# Mutating a nanobody against a phage head-tail joining protein

How does a binder grip a surface where greasy and charged side chains sit side by side? This site on a phage head-tail joining protein from Actinomycetes mixes valines and proline, which suit nonpolar partners, with arginines and acids, which are costly to bury without polar ones.

Target sequence: MFFFDSLVRVRAGTRTDRGGNTVPDWSADKVVRVPVGQLNIQPSSQAEGSSTSSGAADPTRTAVVTGWRVQSAEGTRPDITAADRLEWRGMVLEVEGEVAEWSDPLTGAVHHVEFTMTRATG

Starting nanobody: QVQLQESGGGLVQAGGSLRLSCAASGSISSMDLVGWYRQAPGKQRELVAHSFSGGNTSYADSVKGRFTISRDNAKNTVYLQMNSLKPEDTAVYYCNALKYRNEGLADDYWGQGTQVTVSS

Predicted structure:
Amino acid sequence: MFFFDSLVRVRAGTRTDRGGNTVPDWSADKVVRVPVGQLNIQPSSQAEGSSTSSGAADPTRTAVVTGWRVQSAEGTRPDITAADRLEWRGMVLEVEGEVAEWSDPLTGAVHHVEFTMTRATG
Amino acid sequence: QVQLQESGGGLVQAGGSLRLSCAASGSISSMDLVGWYRQAPGKQRELVAHSFSGGNTSYADSVKGRFTISRDNAKNTVYLQMNSLKPEDTAVYYCNALKYRNEGLADDYWGQGTQVTVSS
Repeated sequence: MFFFDSLVRVRAGTRTDRGGNTVPDWSADKVVRVPVGQLNIQPSSQAEGSSTSSGAADPTRTAVVTGWRVQSAEGTRPDITAADRLEWRGMVLEVEGEVAEWSDPLTGAVHHVEFTMTRATG
Repeated sequence: QVQLQESGGGLVQAGGSLRLSCAASGSISSMDLVGWYRQAPGKQRELVAHSFSGGNTSYADSVKGRFTISRDNAKNTVYLQMNSLKPEDTAVYYCNALKYRNEGLADDYWGQGTQVTVSS
């Protein structure tokens, strides 16, 4: 497995709303963008299209990748949380579920992280 | 503090080519990534291409095979070669550079933009 992929992590800033609540601020001047390297990014899910699956002949529909599995290189723990957005290959993506941290059973140190990312709905 | 200035935009017919340049006031070889973004009227700014310090590049699917990002570290300049241009490529194109600092912080530099208009 090779770890040559890179992306940009985008993290919201914060602001206080009129009710005193801390809420995310995704405005361009408040987000913090950080490059993250040493990743392996592979397709993990597809929305399959088939002329036979719809009951109608639609031969132009093909499988479309809808999700990607991300794994960091051994000995790395990139600072990515489930609330972050990711810029990769012209897409804005969101973490699906949680970021899993895997520990080295011999040392107890973080061995790497893994997560799934999907295209942000807006 | 680094300043970025784009040039090379203009009006071109569909199928034509343009080369955008982004001159930096500081070293681009020290940046963790440089990139091009674009914003069409009424739309959000979108990523076009990244060039990472390790030499890897990535492209939006809509431009892959037509656009090429490159850099000339000696001239502190980033390029975007745009071939087979389509009306959908009409936008203001922005140069971006990111430099990692520490503790989740990075310096995030943007240019002022250059207009590209592709007529059909």

Numbering runs sequentially along each chain, not by an antibody scheme. All structures and effects here come from computer prediction, and none has been confirmed by experiment. Each trial mutates the running best, initially the starting nanobody, and is compared with it.

## Trial 1: Tyr59 to Ser, Leu98 to Tyr

Do Tyr59 to Ser and Leu98 to Tyr leave affinity intact? No, predicted affinity drops sharply, and the nanobody has no reliable placement. Tyr59 in CDR2 only grazes the target's Arg89 and Gly90, whereas Leu98 in CDR3 nestles against its Val8, Arg33 and Pro35. A bulky phenol may crowd that spot, though the serine could also contribute.

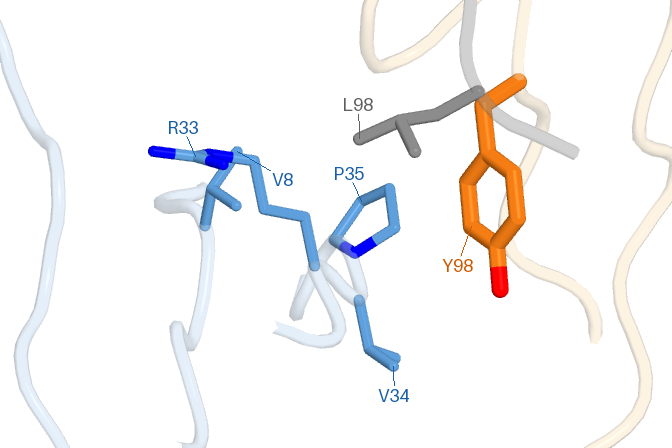
Leu98 to Tyr beside the target's Val8, Arg33 and Pro35, with the old side chain gray, the new one orange and target residues blue. Only one of the repeated predictions is pictured each time, with dashes for its possible hydrogen bonds; the text follows the consensus of the predictions, so the two can differ.

## Trial 2: Asn56 to Pro, Asp108 to Glu

How is binding affected by Asn56 to Pro with Asp108 to Glu? Very negatively, in the prediction, and the docking becomes uncertain. Asn56 in CDR2 hydrogen-bonds to the backbone of the target's Phe4, which proline's side chain cannot do. Asp108 in CDR3 forms a salt bridge with the target's Arg33; glutamate keeps the charge but may overshoot.

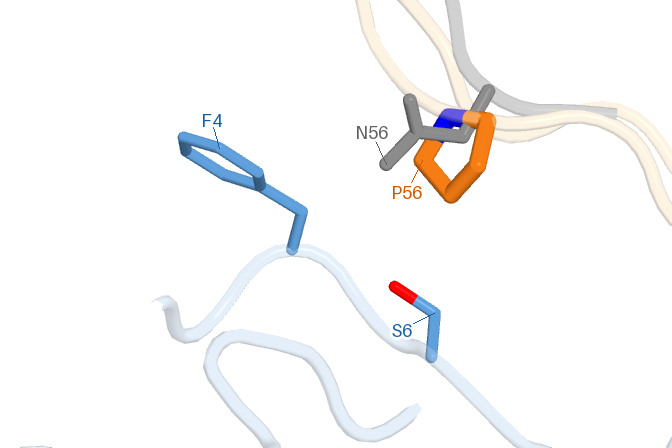
Asn56 to Pro, overlaid on the earlier pose, near the target's Phe4 and Ser6.

## Trial 3: Asn96 to Leu, Leu98 to Phe

Do Asn96 to Leu and Leu98 to Phe improve complementarity? No, modelled binding worsens greatly, with no trustworthy arrangement left. Asn96 in CDR3 hydrogen-bonds to the target's Arg33, and leucine offers no acceptor. Phenylalanine adds bulk beside the same arginine, so either mutation could be responsible.

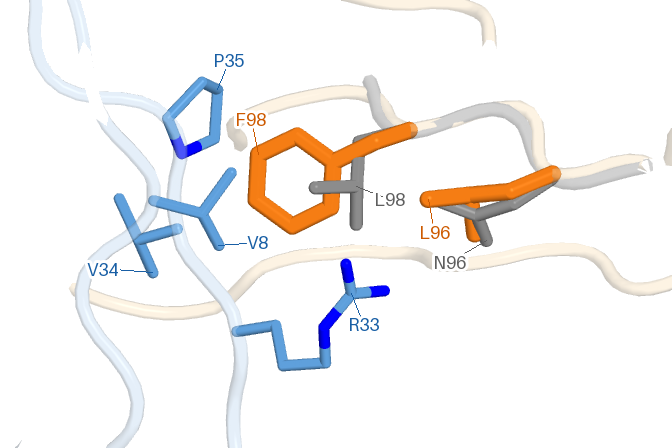
Asn96 to Leu and Leu98 to Phe, overlaid on the earlier pose, by the target's Val8, Arg33 and Pro35.

## Trial 4: Asn56 to Pro, Tyr100 to Asp

Do Asn56 to Pro and Tyr100 to Asp leave affinity intact? No, predicted affinity actually rises substantially, and this pair becomes the running best. Pro56 gives up the hydrogen bond and has no lasting target contact. In CDR3, Tyr100 lies against the target's Val34, while Asp100 meets Pro35.

Elsewhere, the binder's Leu33 loses its packing against the target's Pro35, its Asp61 gains a salt bridge with the target's Arg119, and its Lys64 no longer sits near the target's like-charged Arg89. Better charge pairing may explain the gain, but neither mutation can claim it alone. Since Pro56 is tolerated here, Glu108 becomes the likelier culprit in trial 2.

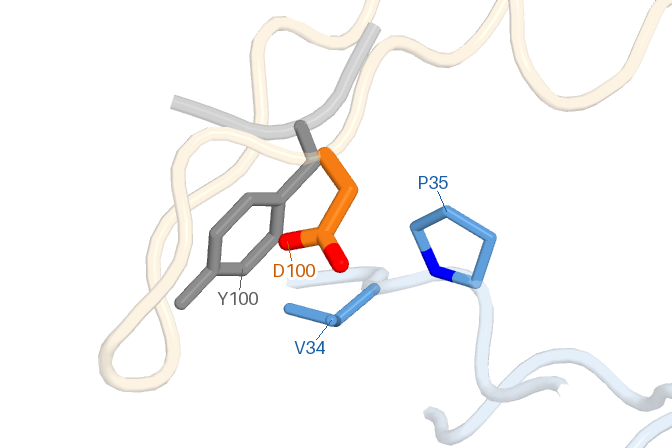
Tyr100 to Asp beside the target's Val34 and Pro35.

## Trial 5: Asp32 to Phe, Ala106 to Asp

How does binding respond to Asp32 to Phe with Ala106 to Asp? It is predicted to suffer badly, and no dependable complex emerges. Asp32 in CDR1 rests against the target's Pro35, and Ala106 in CDR3 against its Val34. The ring may be too large, or the new carboxylate may lose water against valine without gaining a partner.

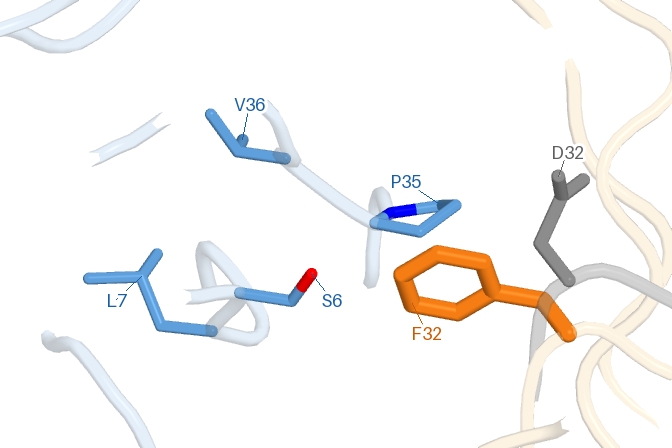
Asp32 to Phe near the target's Ser6, Leu7, Pro35 and Val36.

## Trial 6: Asp32 to Lys, Leu98 to Phe

Do Asp32 to Lys and Leu98 to Phe make a better fit? No, computed binding is far worse, and the orientation is unresolved. Both original residues touch the target's Pro35, and both replacements are larger. Lysine also brings positive charge toward an arginine-rich surface, so crowding and repulsion are both plausible.

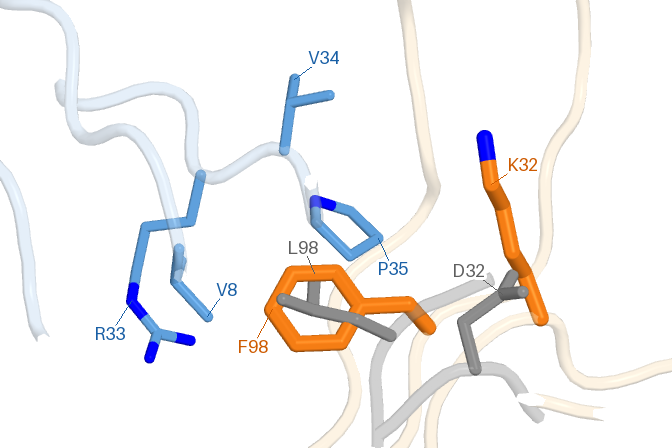
Asp32 to Lys and Leu98 to Phe by the target's Val8, Arg33 and Pro35.

## Trial 7: His50 to Leu, Asn96 to Glu

Does affinity survive His50 to Leu with Asn96 to Glu? No, predicted affinity falls steeply, leaving the binding mode in doubt. His50 in CDR2 touches the target's Val8 and Glu87, and leucine suits only the valine. Glu96 might seem a natural partner for the target's Arg33, but it is longer than the asparagine and adds charge where the binder's Asp108 already supplies it.

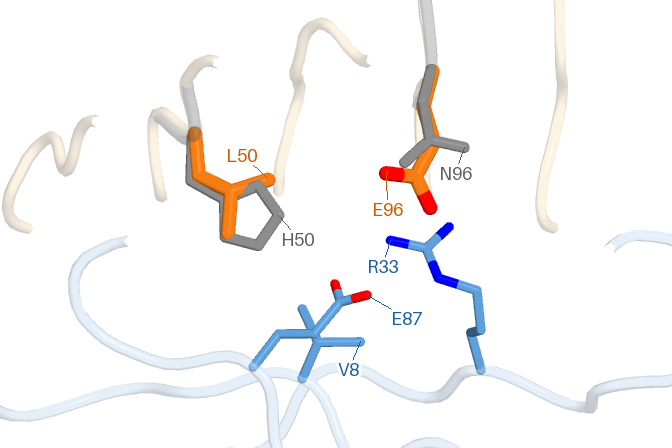
His50 to Leu and Asn96 to Glu, overlaid on the earlier pose, near the target's Val8, Arg33 and Glu87.

## Trial 8: Asp100 to Leu, Asp108 to Gly

What do Asp100 to Leu and Asp108 to Gly do to binding? They weaken it greatly in the model, which cannot settle on a placement. Leucine seems a reasonable neighbor for the target's Pro35. Glycine, however, removes the side chain that both leans on and charge-pairs with the target's Arg33, making it the stronger suspect.

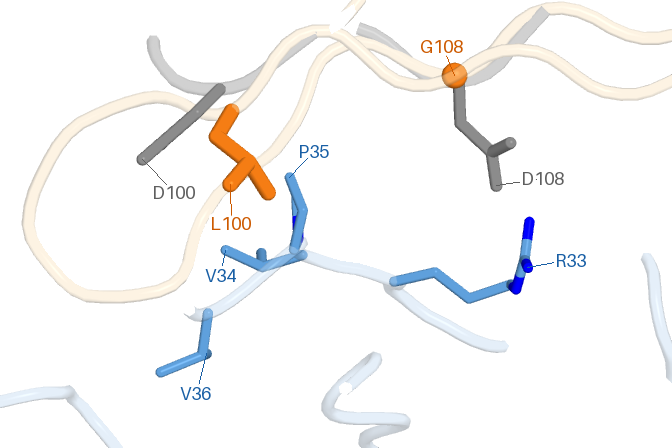
Asp100 to Leu and Asp108 to Gly, overlaid on the earlier pose, by the target's Arg33, Val34 and Pro35.

## Trial 9: Asp32 to Ser, Leu98 to Ile

Do Asp32 to Ser and Leu98 to Ile improve complementarity? No, predicted binding worsens. Ser32 still touches the target's Pro35. Ile98 keeps the target's Arg33 and Pro35 but misses Val8, perhaps because it branches closer to the backbone.

The binder's Phe52 and Pro56 pick up the target's Pro35 and Ser6, respectively, while its Asp100 leaves Pro35. The Asp61 salt bridge disappears, and the binder's Lys64 again approaches the target's Arg89, reversing the charge improvements of trial 4.

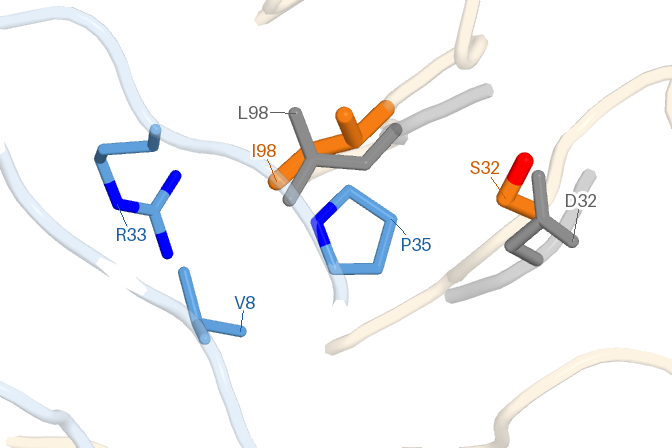
Asp32 to Ser and Leu98 to Ile beside the target's Val8, Arg33 and Pro35.

## Trial 10: Leu98 to Gln, Gly104 to Ala

Do Leu98 to Gln and Gly104 to Ala preserve affinity? No, expected affinity plunges, and the complex is poorly defined. Glutamine puts a polar amide where leucine covers the target's Val8 and Pro35, a likely mismatch. Gly104 in CDR3 only brushes the target's Arg9, Val34 and Asp79, though an added methyl could affect the loop.

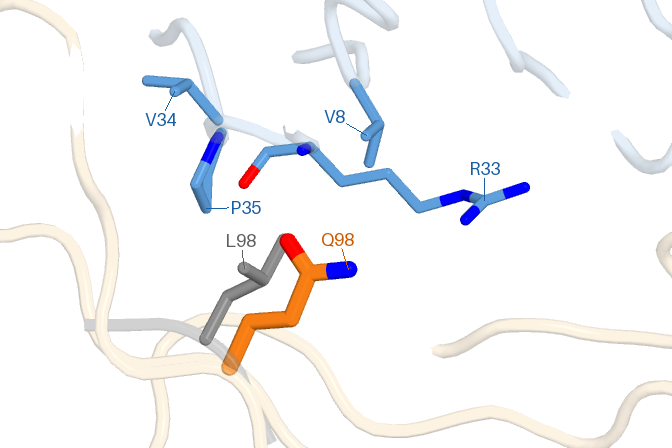
Leu98 to Gln by the target's Val8, Arg33 and Pro35.

## Trial 11: Leu33 to Met, Gly104 to His

How is binding affected by Leu33 to Met with Gly104 to His? Positively, by prediction, and both carry forward into the running best. Leu33 in CDR1 scarcely reaches the target's Val8 and Arg33, whereas the longer, flexible methionine settles against Val8. His104 lies against the target's Asp79 and hydrogen-bonds to it. Each turns a marginal contact into a chemically matched one, so either or both may help.

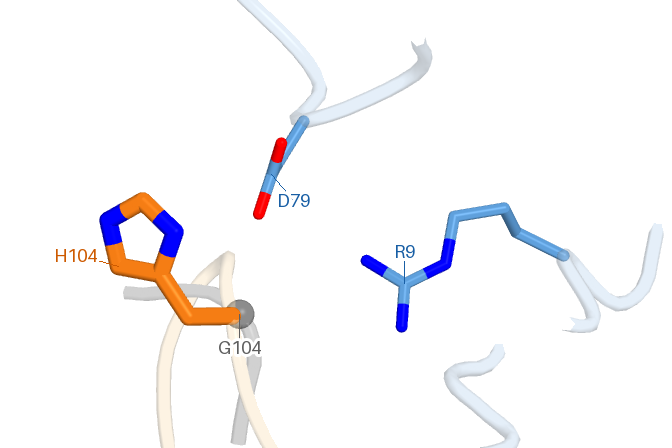
Gly104 to His near the target's Arg9 and Asp79.

## Trial 12: Phe52 to Gly, Asn96 to Ser

Do Phe52 to Gly and Asn96 to Ser improve the fit? No, modelled binding is much worse. Phe52 in CDR2 spreads across the target's Ser6, Leu7 and Val8, and glycine holds none of them. Serine, apparently too short, loses asparagine's hydrogen bond to the target's Arg33. The binder's His50 also stops packing against the target's Glu87, and a new salt bridge from the binder's Asp61 to the target's Arg89 fails to compensate.

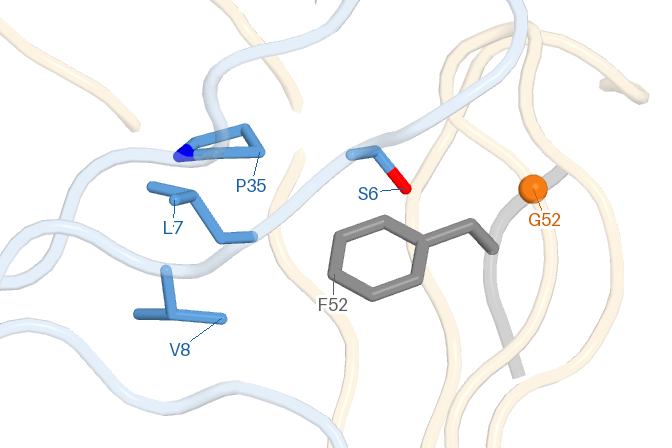
Phe52 to Gly beside the target's Ser6, Leu7, Val8 and Pro35.

## Trial 13: Asp32 to His, Leu98 to Asn

Do Asp32 to His and Leu98 to Asn leave affinity intact? No, predicted affinity drops heavily, without a credible docking. Histidine enlarges the residue beside the target's Pro35. Asparagine roughly resembles leucine in shape but is polar, so shape alone probably cannot satisfy the target's Val8 and Pro35.

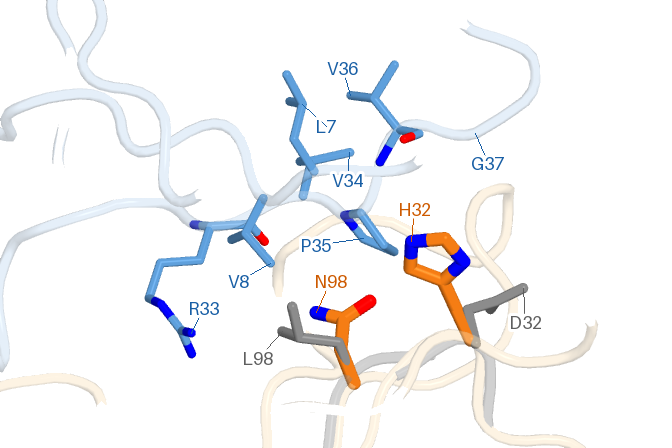
Asp32 to His and Leu98 to Asn, overlaid on the earlier pose, near the target's Val8, Arg33 and Pro35.

## Trial 14: His50 to Leu, Asp108 to Met

How does binding fare with His50 to Leu and Asp108 to Met? Far worse, as computed, and the placement is unreliable. His50 now hydrogen-bonds to the target's Glu87, and Asp108 pairs with its Arg33. Nonpolar replacements could still fill space there, but would likely leave both target charges less well satisfied.

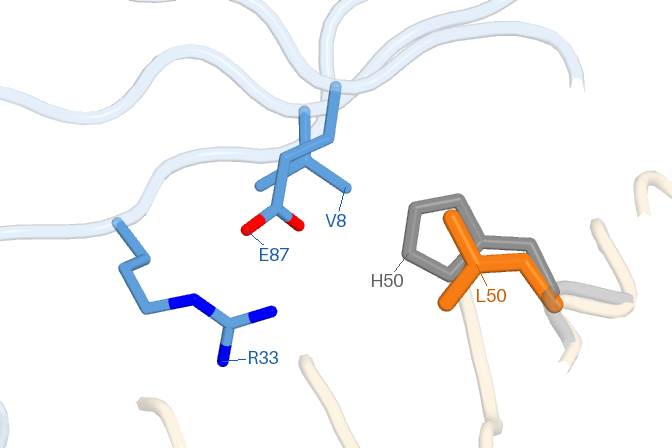
His50 to Leu, overlaid on the earlier pose, by the target's Val8, Arg33 and Glu87.

## Trial 15: Leu98 to Arg, Asp100 to Pro

Do Leu98 to Arg and Asp100 to Pro improve complementarity? No, predicted binding deteriorates severely, with no convincing geometry. Arginine would replace nonpolar packing with a positive charge next to the target's Arg33. Proline, replacing a residue that touches the target's Pro35, may also distort CDR3.

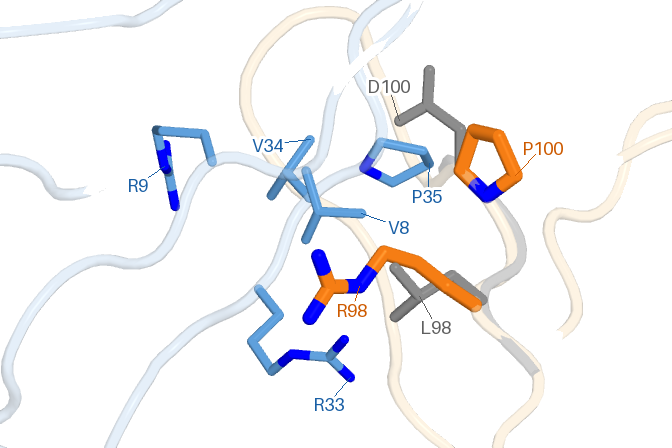
Leu98 to Arg and Asp100 to Pro, overlaid on the earlier pose, near the target's Val8, Arg33 and Pro35.

## Trial 16: His50 to Tyr, His104 to Ser

Does affinity hold up under His50 to Tyr with His104 to Ser? No, modelled affinity falls a long way. Tyr50 hydrogen-bonds to the backbone of the target's Ser6 but abandons Val8 and Glu87. Ser104 keeps a hydrogen bond to the target's Asp79 and adds one from its own backbone to Arg9, yet loses histidine's packing.

The binder's Phe52 gains the target's Pro35, but its Tyr37 and Ser58 lose packing against the target's Glu87 and Arg89, respectively, and Asp61's salt bridge to Arg119 breaks. The new hydrogen bonds seem a poor trade for this wider loosening.

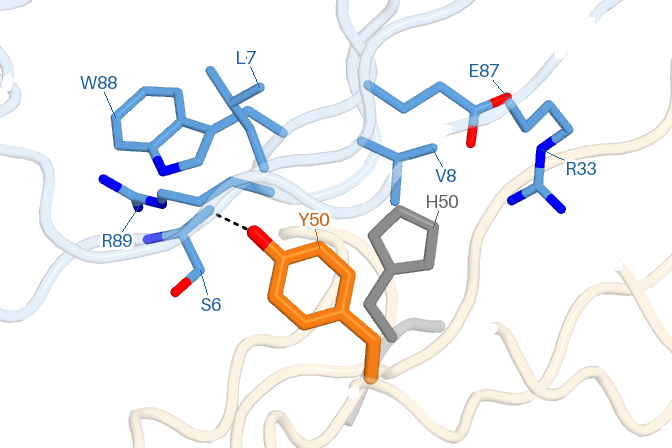
His50 to Tyr near the target's Ser6, Val8 and Glu87.

## Trial 17: Pro56 to Leu, Asp100 to Trp

How is binding affected by Pro56 to Leu with Asp100 to Trp? Positively, in the prediction, and the pair enters the running best. Pro56 only skims the target's Phe4 and Ser6, while leucine reaches Asp5. Trp100 keeps the contact with the target's Pro35, and an aromatic face suits a proline ring. The binder's Leu47 gains contact with the target's Glu87, while its Asp108 loses packing against the target's Arg33 but keeps the salt bridge. Added packing may explain the gain, though neither mutation is isolated.

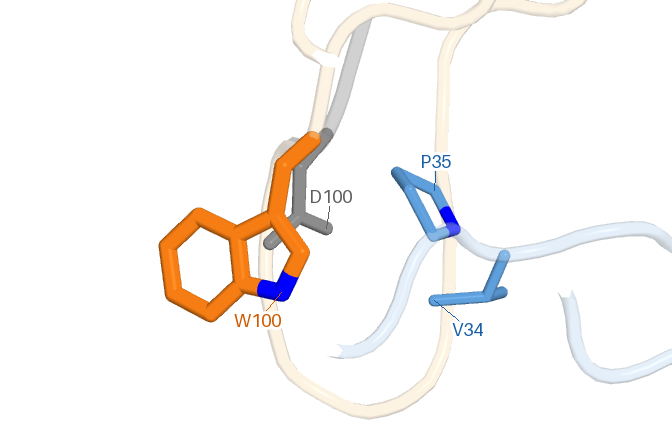
Asp100 to Trp beside the target's Val34 and Pro35.

## The overall best design

The design from trial 17 carries Leu33 to Met, Asn56 to Leu, Tyr100 to Trp and Gly104 to His. It is predicted to bind far better than the start, with a confidently modelled interface.

Final sequence: QVQLQESGGGLVQAGGSLRLSCAASGSISSMDMVGWYRQAPGKQRELVAHSFSGGLTSYADSVKGRFTISRDNAKNTVYLQMNSLKPEDTAVYYCNALKWRNEHLADDYWGQGTQVTVSS

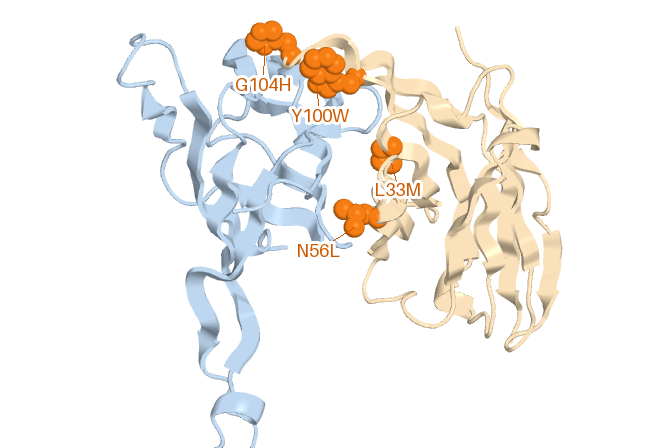
The final complex, with the target pale blue, the binder pale orange and side chains that differ from the start as orange spheres.

## What this target wants

Because mutations come in pairs, preferences at single positions remain inferences. The predictions favor surrounding the target's Arg33 with the binder's Asp108 for a salt bridge, Asn96 and Tyr37 for hydrogen bonds, and Trp110 for packing. The target's Glu87 takes polar partners, the binder's His50 and Tyr37.

Around the target's Val8 and Pro35, they favor fitted nonpolar side chains: the binder's Leu98, Phe52 and Met33. Every variant replacing Leu98 fares worse, even the one with isoleucine. Small residues, Asp32 and Ala106, persist at the binder's flanks.

The binder's positions 56, 100 and 104 leave room for gains, with leucine, tryptophan and histidine meeting the target's Asp5, Pro35 and Asp79, respectively. The predictions also favor keeping the binder's Asp61 near the target's Arg119. They argue against bringing positive charges toward the target's arginines, putting bulky or polar groups at binder position 98, and resizing or removing the polar partners of the target's Arg33 and Glu87.